The target was the minor tail protein from Comamonadaceae, or possibly a single domain of it.

Target sequence: MTVFKPPEAKQPWERMDYAVTYQDWLNGGDVLEDVDAFVECITDPADISLLVDGVEFTANTAKVWIAGGTAGNRYKVTVRSTTQQQRRDESEIIITVKEY

Starting minibinder sequence: GYSAELRDDGTVILRFPDGEELEIRDYRDPDAKPTSAWIKNDRLYLRYEGYPPYIFSISLANAKRLLKLLKKQ

Predicted complex (target, then binder):
């Protein structure tokens, strides 16, 4: 499990992509079979305003598209992947949302 | 329930149980056209053959939230 903490905060209006690479983890010709993502607000469990509005993946990379969010809150985006050889990974992205 | 239609021009339409529709677009390349679209495990999937090939997906719940956002405009 890997936790990523991007240094730049996201503004609520922005739509941002966050990448996860699996190249160092995959071996033996294994490739991604599926990638999913979901969001939890760390600072306010009732806040559902951060949206995963798309997930893209290739053989060894994933991209999660994030929209929305409420200024002042922090969110955990959990990225779960499975591979054709049945490996499973869980990575987390910590997103802080701010307004200027 | 839900259904997905891939048209000859590459447009993908997601139809919701209440009759609403959402056009799904490639955020990576607006000229890219998916070669297939399917629904599995409460997610819509689009396959693109590019170099490298890739798959786009979105949960049906998140697609509904996106539809609501677009209609507020």

Every structure here was modelled, and every statement about binding is a prediction drawn from those models rather than a measurement.

## Trial 1: Ile55 to Ser

Changing binder Ile55 to Ser ranked far lower than the starting design, which remained the incumbent. Ile55, in strand 6, had hydrogen-bonded backbone to backbone with target Phe57 and also packed against it. The serine variant could not be placed on the target with confidence. Serine can form the same backbone bond, so the likely loss was the nonpolar side chain beside the aromatic ring.

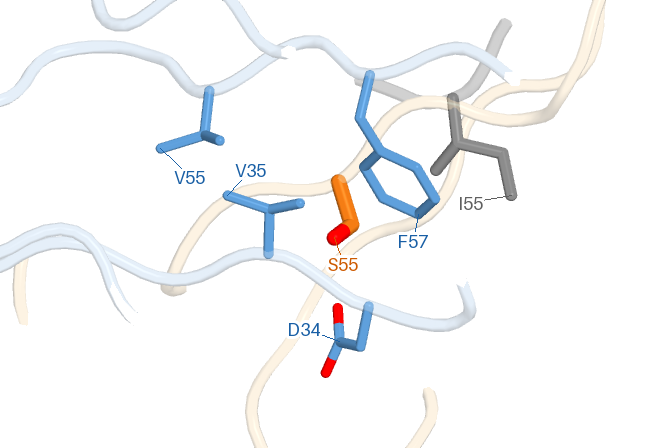
Ile55 to Ser, laid onto the incumbent's pose, with the old side chain in gray, the new one in orange and target Asp34, Val35, Val55 and Phe57 in blue. Each close-up shows one of several predicted models, with close polar atoms joined by dashes; the text counts only contacts that most of the models share.

## Trial 2: Arg43 to Leu and Ile55 to Gln

Together, the binder edits Arg43 to Leu and Ile55 to Gln were predicted to weaken binding greatly, and neither was kept. Arg43, in strand 5, had rested against target Asp36 in a salt bridge, which leucine cannot form. Glutamine put a polar amide where Ile55 had met target Phe57. No reliable pose emerged, and either edit could have been responsible.

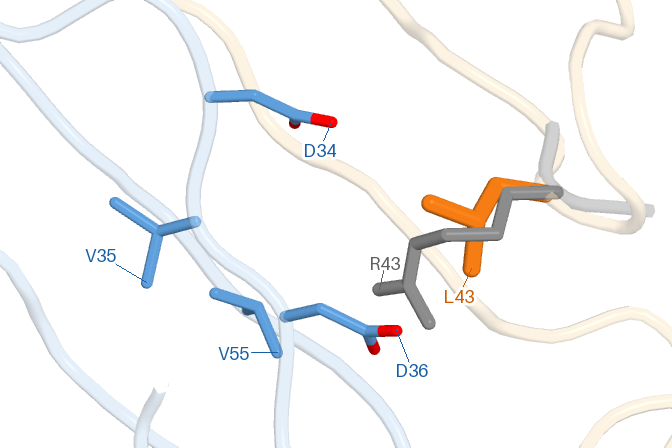
Arg43 to Leu, superimposed on the incumbent's pose, with target Asp34, Val35, Asp36 and Val55.

## Trial 3: Ile58 to Thr

The edit of binder Ile58 to Thr was computed to be strongly unfavorable and was dropped. Ile58 had leaned on target Asp53 from strand 6, whereas the variant had no dependable bound arrangement. Threonine is branched like isoleucine but smaller and more polar, which suggested that the site needed nonpolar bulk despite its acidic neighbor.

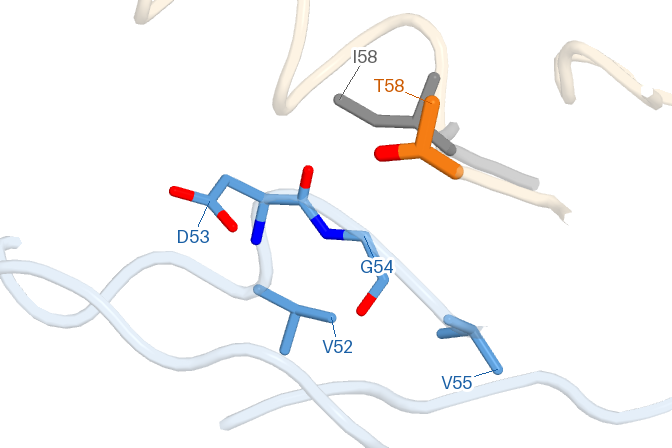
Ile58 to Thr, overlaid on the incumbent's pose, with target Val52, Asp53, Gly54 and Val55.

## Trial 4: Ile55 to Ser and Leu66 to Gln

Combining Ile55 to Ser with Leu66 to Gln in the binder had a large negative predicted effect, so the starting design stayed. Leu66, in helix 1, had made no lasting contact with the target, and the variant's placement was uncertain. Ser55 alone had already produced such a result, so the trial said little about Gln66 except that it offered no rescue.

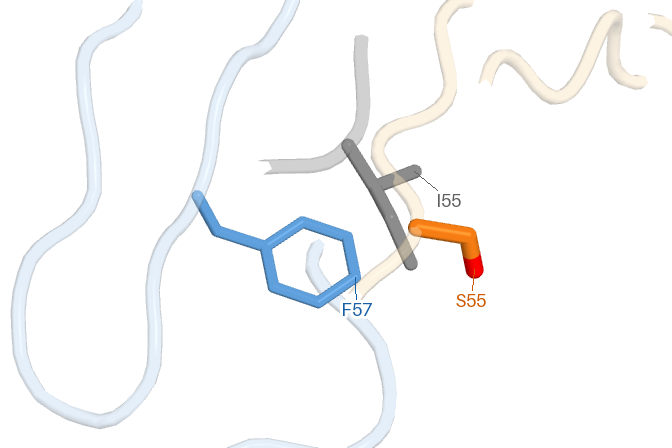
Ile55 to Ser, laid onto the incumbent's pose, beside target Phe57.

## Trial 5: Arg43 to Lys

With Arg43 changed to Lys, the binder was predicted to bind more tightly and became the incumbent. Arginine had paired with target Asp36. Lysine formed salt bridges with both Asp34 and Asp36 and hydrogen-bonded to the backbone of Val35 between them. Its compact charged tip probably fitted this acidic stretch better than arginine's broad, flat group. Elsewhere, binder Arg28 settled against target Glu56 and binder Leu66 against target Leu51, which may also have contributed.

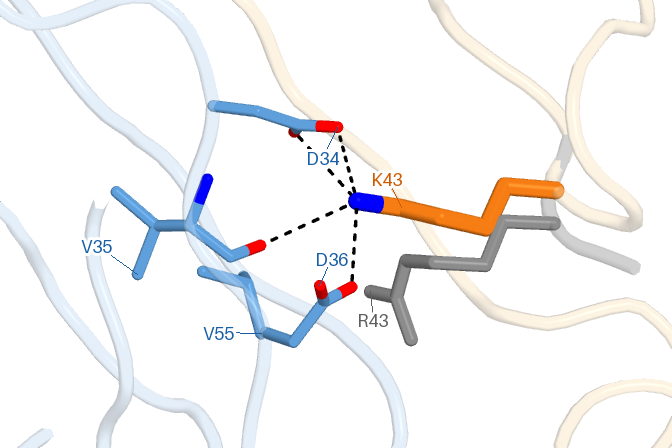
Arg43 to Lys, with target Asp34, Val35, Asp36 and Val55.

## Trial 6: Tyr27 to Lys and Leu66 to Gln

A binder carrying Tyr27 to Lys and Leu66 to Gln ranked lower than the Lys43 incumbent and was set aside. The loop residue Tyr27 had lain against target Arg15, and lysine brought a like charge close to that arginine. Gln66 hydrogen-bonded to target Asp53 but gave up leucine's packing with Leu51 and Asp53. Binder Arg28 also left target Glu56. Charge repulsion was a plausible cause, though it could not be separated from the lost packing.

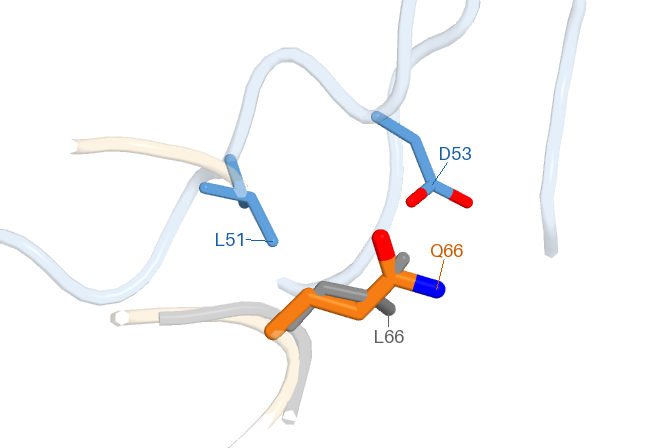
Leu66 to Gln, with target Leu51 and Asp53.

## Trial 7: Phe56 to Arg and Asn62 to Glu

The binder edits Phe56 to Arg and Asn62 to Glu were expected to hurt considerably, and the incumbent held. Phe56, in strand 6, had covered target Gly54 and Glu56, while arginine retained only Glu56. Asn62, in helix 1, had packed against target Leu51 and hydrogen-bonded to the backbone of Val52. Glutamate, longer and lacking an amide donor, only grazed them.

Binder Arg28 also lost target Glu56, and binder Arg65 lost its hydrogen bond to the backbone of target Ile48. Both edits removed contacts, so neither could take the blame alone.

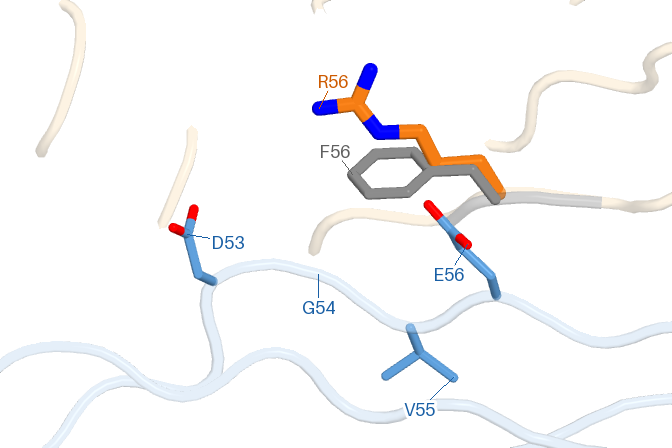
Phe56 to Arg, with target Asp53, Gly54, Val55 and Glu56.

## Trial 8: Ile55 to Val and Ile58 to Met

After the edits Ile55 to Val and Ile58 to Met, the binder was predicted to bind more weakly, and both were discarded. Val55 preserved the backbone hydrogen bond and the packing with target Phe57. Met58 scarcely reached target Asp53, where isoleucine had sat closely. The contacts pointed toward a poorer fit for the flexible, unbranched methionine, although valine's smaller size could also have mattered.

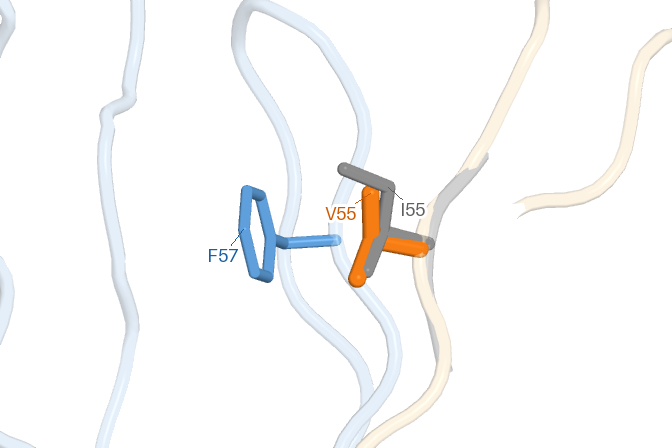
Ile55 to Val, beside target Phe57.

## Trial 9: Leu66 to Arg

Changing binder Leu66 to Arg had a positive predicted effect, and the edit joined Lys43 in the incumbent. Leucine had rested on target Leu51 and Asp53. Arginine instead formed a salt bridge with Asp53 and a hydrogen bond to its backbone, while binder Ile58 gained packing with target Gly54. The new charge lay near target Arg15, but pairing with the aspartate apparently outweighed that repulsion. The neutral glutamine of trial 6 had also reached Asp53, though it could not offer a salt bridge.

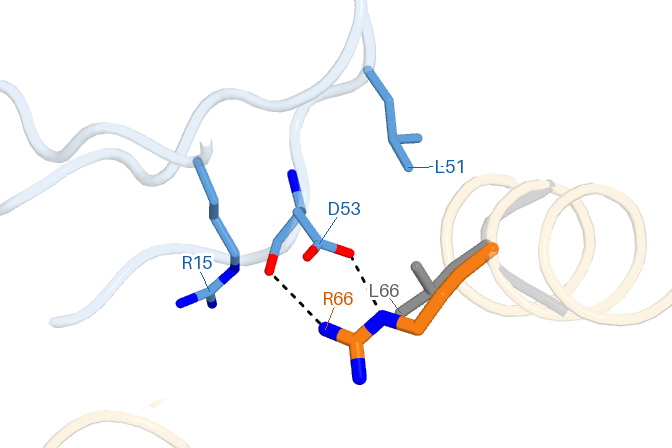
Leu66 to Arg, with target Arg15, Leu51 and Asp53.

## Trial 10: Pro53 to Gln

The binder edit Pro53 to Gln ranked far lower and was not carried forward. This loop proline had only brushed target Thr58, yet without it no trustworthy pose was found. The contacts did not explain so large an effect. One possibility was that proline's rigid ring shaped the loop leading into strand 6.

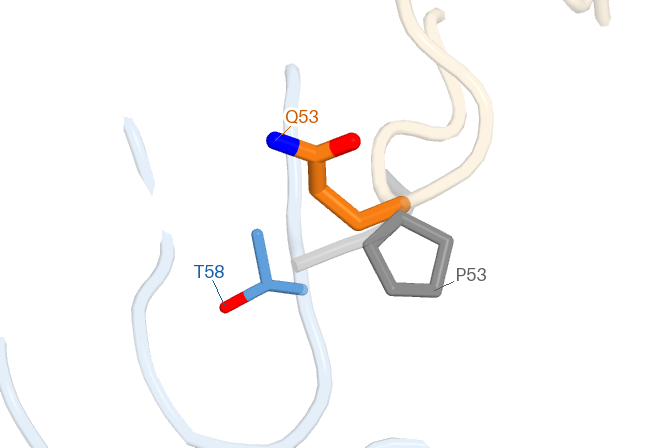
Pro53 to Gln, superimposed on the incumbent's pose, near target Thr58.

## Trial 11: Phe56 to Val

Changing binder Phe56 to Val was computed to be unfavorable, leaving the incumbent in place. Like arginine in trial 7, valine kept the contact with target Glu56 and lost the one with Gly54. Binder Ile58 came away from Gly54 too. Glycine leaves the backbone exposed, and a broad ring probably covered that surface better. Binder Asp26 no longer sat near the like charge of target Glu56, but any relief was evidently insufficient.

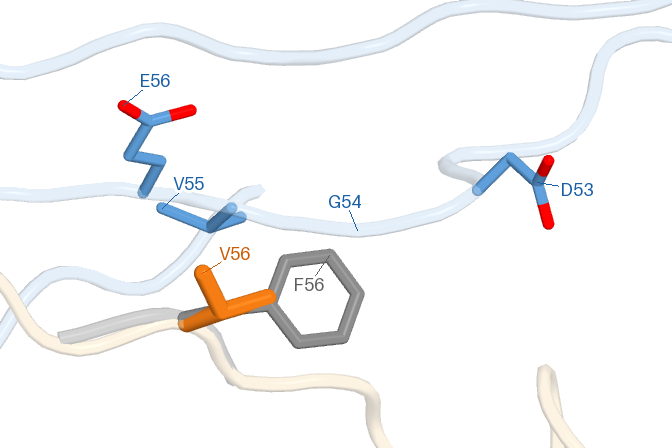
Phe56 to Val, with target Asp53, Gly54, Val55 and Glu56.

## Trial 12: Tyr27 to Phe and Tyr51 to Pro

The binder edits Tyr27 to Phe and Tyr51 to Pro were together expected to help, and both entered the incumbent. By this stage Tyr27 had only a glancing contact with target Arg15, whereas Phe27 nestled against Arg15, Asp53 and Trp65. Removing the hydroxyl may have let the ring sit closer.

Neither residue at binder loop position 51 touched the target steadily, but proline could have reshaped the loop. Its neighbor Pro52 lost contact with target Thr58, and binder Arg66 was no longer close to target Arg15. Phe27 showed the clearer gain, but the credit belonged to the pair.

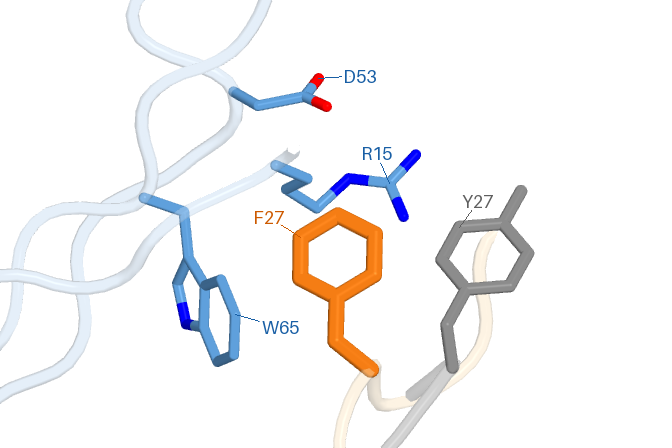
Tyr27 to Phe, with target Arg15, Asp53 and Trp65.

## Trial 13: Lys43 to Arg

Reverting binder Lys43 to Arg gave a design predicted to bind far more weakly, so lysine stayed. Lys43 had engaged target Asp34, Asp36 and the Val35 backbone, and the reverted design could not be positioned reliably. The direction agreed with trial 5. The severity was not explained by the contacts, since the starting design had held a pose with arginine here.

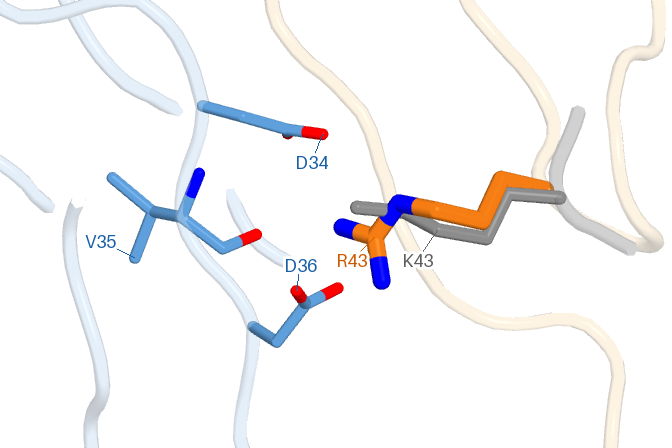
Lys43 to Arg, overlaid on the incumbent's pose, with target Asp34, Val35 and Asp36.

## Trial 14: Ser57 to Asp and Arg65 to His

For Ser57 to Asp with Arg65 to His in the binder, the predicted effect was strongly negative, and both edits were dropped. Asp57 kept the strand 6 backbone hydrogen bond with target Val55 but placed a negative charge near target Asp34. In helix 1, Arg65 had hydrogen-bonded to the backbones of target Ile48 and Leu50 while lying against Leu51. The shorter histidine kept the Ile48 bond and packed with Ile48 and Leu51, but lost the Leu50 bond.

Binder Arg28 regained target Glu56. Repulsion, reduced reach or both may have outweighed the added packing.

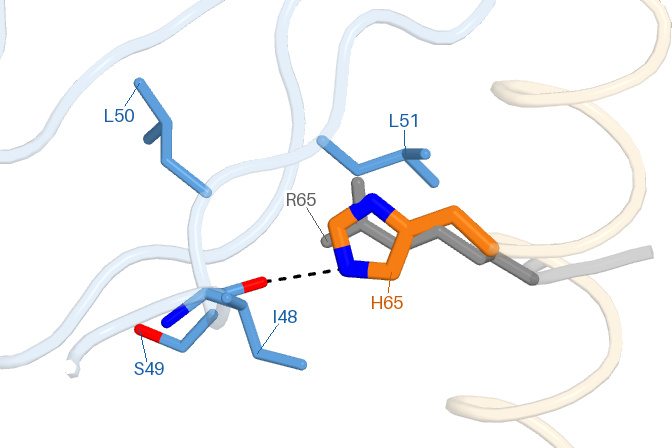
Arg65 to His, with target Ile48, Ser49, Leu50 and Leu51.

## Trial 15: Asn62 to Met

Editing binder Asn62 to Met was computed to be highly unfavorable, and the incumbent was retained. Methionine still lay against target Leu51 but lacked the hydrogen bond to the Val52 backbone. Binder Phe27 also lost target Asp53 and Trp65, and binder Ile58 lost Asp53. As with glutamate in trial 7, the losses spread beyond the edited site, suggesting that asparagine's short amide helped seat the surrounding interface.

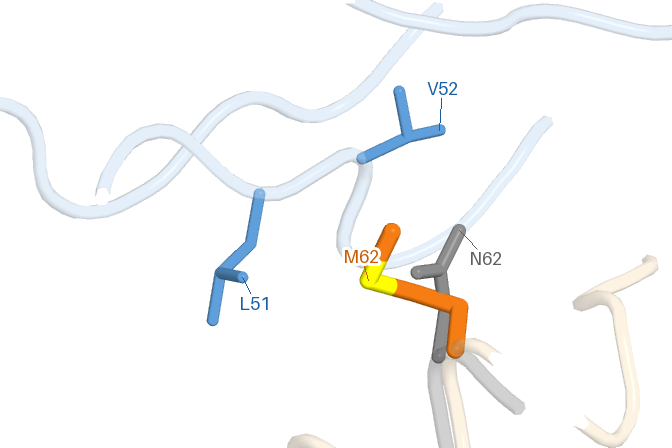
Asn62 to Met, with target Leu51 and Val52.

## Trial 16: Ile58 to Asn

The binder with Ile58 changed to Asn ranked far lower and did not replace the incumbent. Isoleucine had spanned target Asp53 and Gly54. Asparagine stayed against Gly54 and added a hydrogen bond to its backbone, but left Asp53. That aspartate also lost its packing with binder Phe27 and its backbone hydrogen bond with binder Arg66. Taken with the threonine and methionine variants, this suggested that both the shape and the nonpolar character of isoleucine mattered.

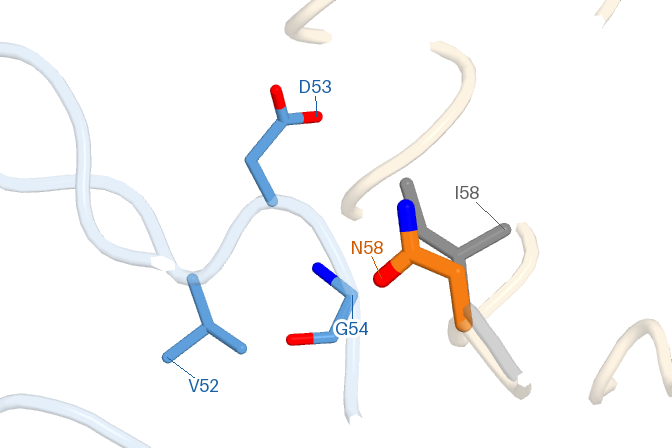
Ile58 to Asn, with target Val52, Asp53 and Gly54.

## The final design

The best design was the incumbent from trial 12, which carried Tyr27 to Phe, Arg43 to Lys, Tyr51 to Pro and Leu66 to Arg. It ranked far higher than the start, and its interface was modelled with confidence.

Final sequence: GYSAELRDDGTVILRFPDGEELEIRDFRDPDAKPTSAWIKNDKLYLRYEGPPPYIFSISLANAKRRLKLLKKQ

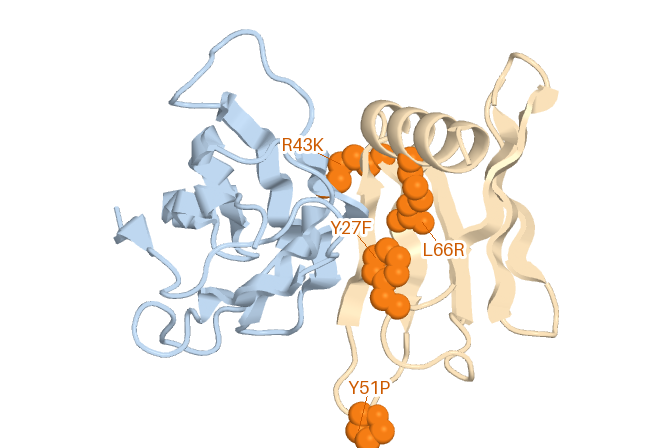
The whole final complex, with the target in pale blue, the binder in pale orange and the side chains that differ from the start as orange spheres.

## What this target wants from a binder

The predictions favored a binder strand paired with a target strand, with the backbones of binder Ile55 and Ser57 bonded to target Phe57 and Val55. Along it they preferred substantial nonpolar side chains: Ile55 against target Phe57, Phe56 over target Gly54 and Glu56, and Ile58 against target Asp53 and Gly54.

Around that strand, they favored polar groups of suitable reach and charge. Binder Lys43 suited target Asp34 and Asp36 better than arginine did, and binder Arg66 suited target Asp53 better than leucine. Binder Asn62 bonded to the target backbone at Val52, and binder Arg65 did so at Ile48 and Leu50. Binder Phe27 supplied a ring against target Arg15, Asp53 and Trp65, though positions 27 and 65 were only tested in paired edits. Binder Tyr45 on target Asp34, Tyr54 on target Glu56 and Arg28 on target Trp65 were never varied.

The predictions disfavored small or polar replacements for the strand's nonpolar residues, loss of the hydrogen bond from binder Asn62, and replacement of binder Pro53 with glutamine despite its slight contact. Designs that put a like charge near target Arg15 or Asp34 without a compensating salt bridge also ranked lower, although other edits accompanied those charges. A new hydrogen bond alone was not enough where it came at the cost of close packing.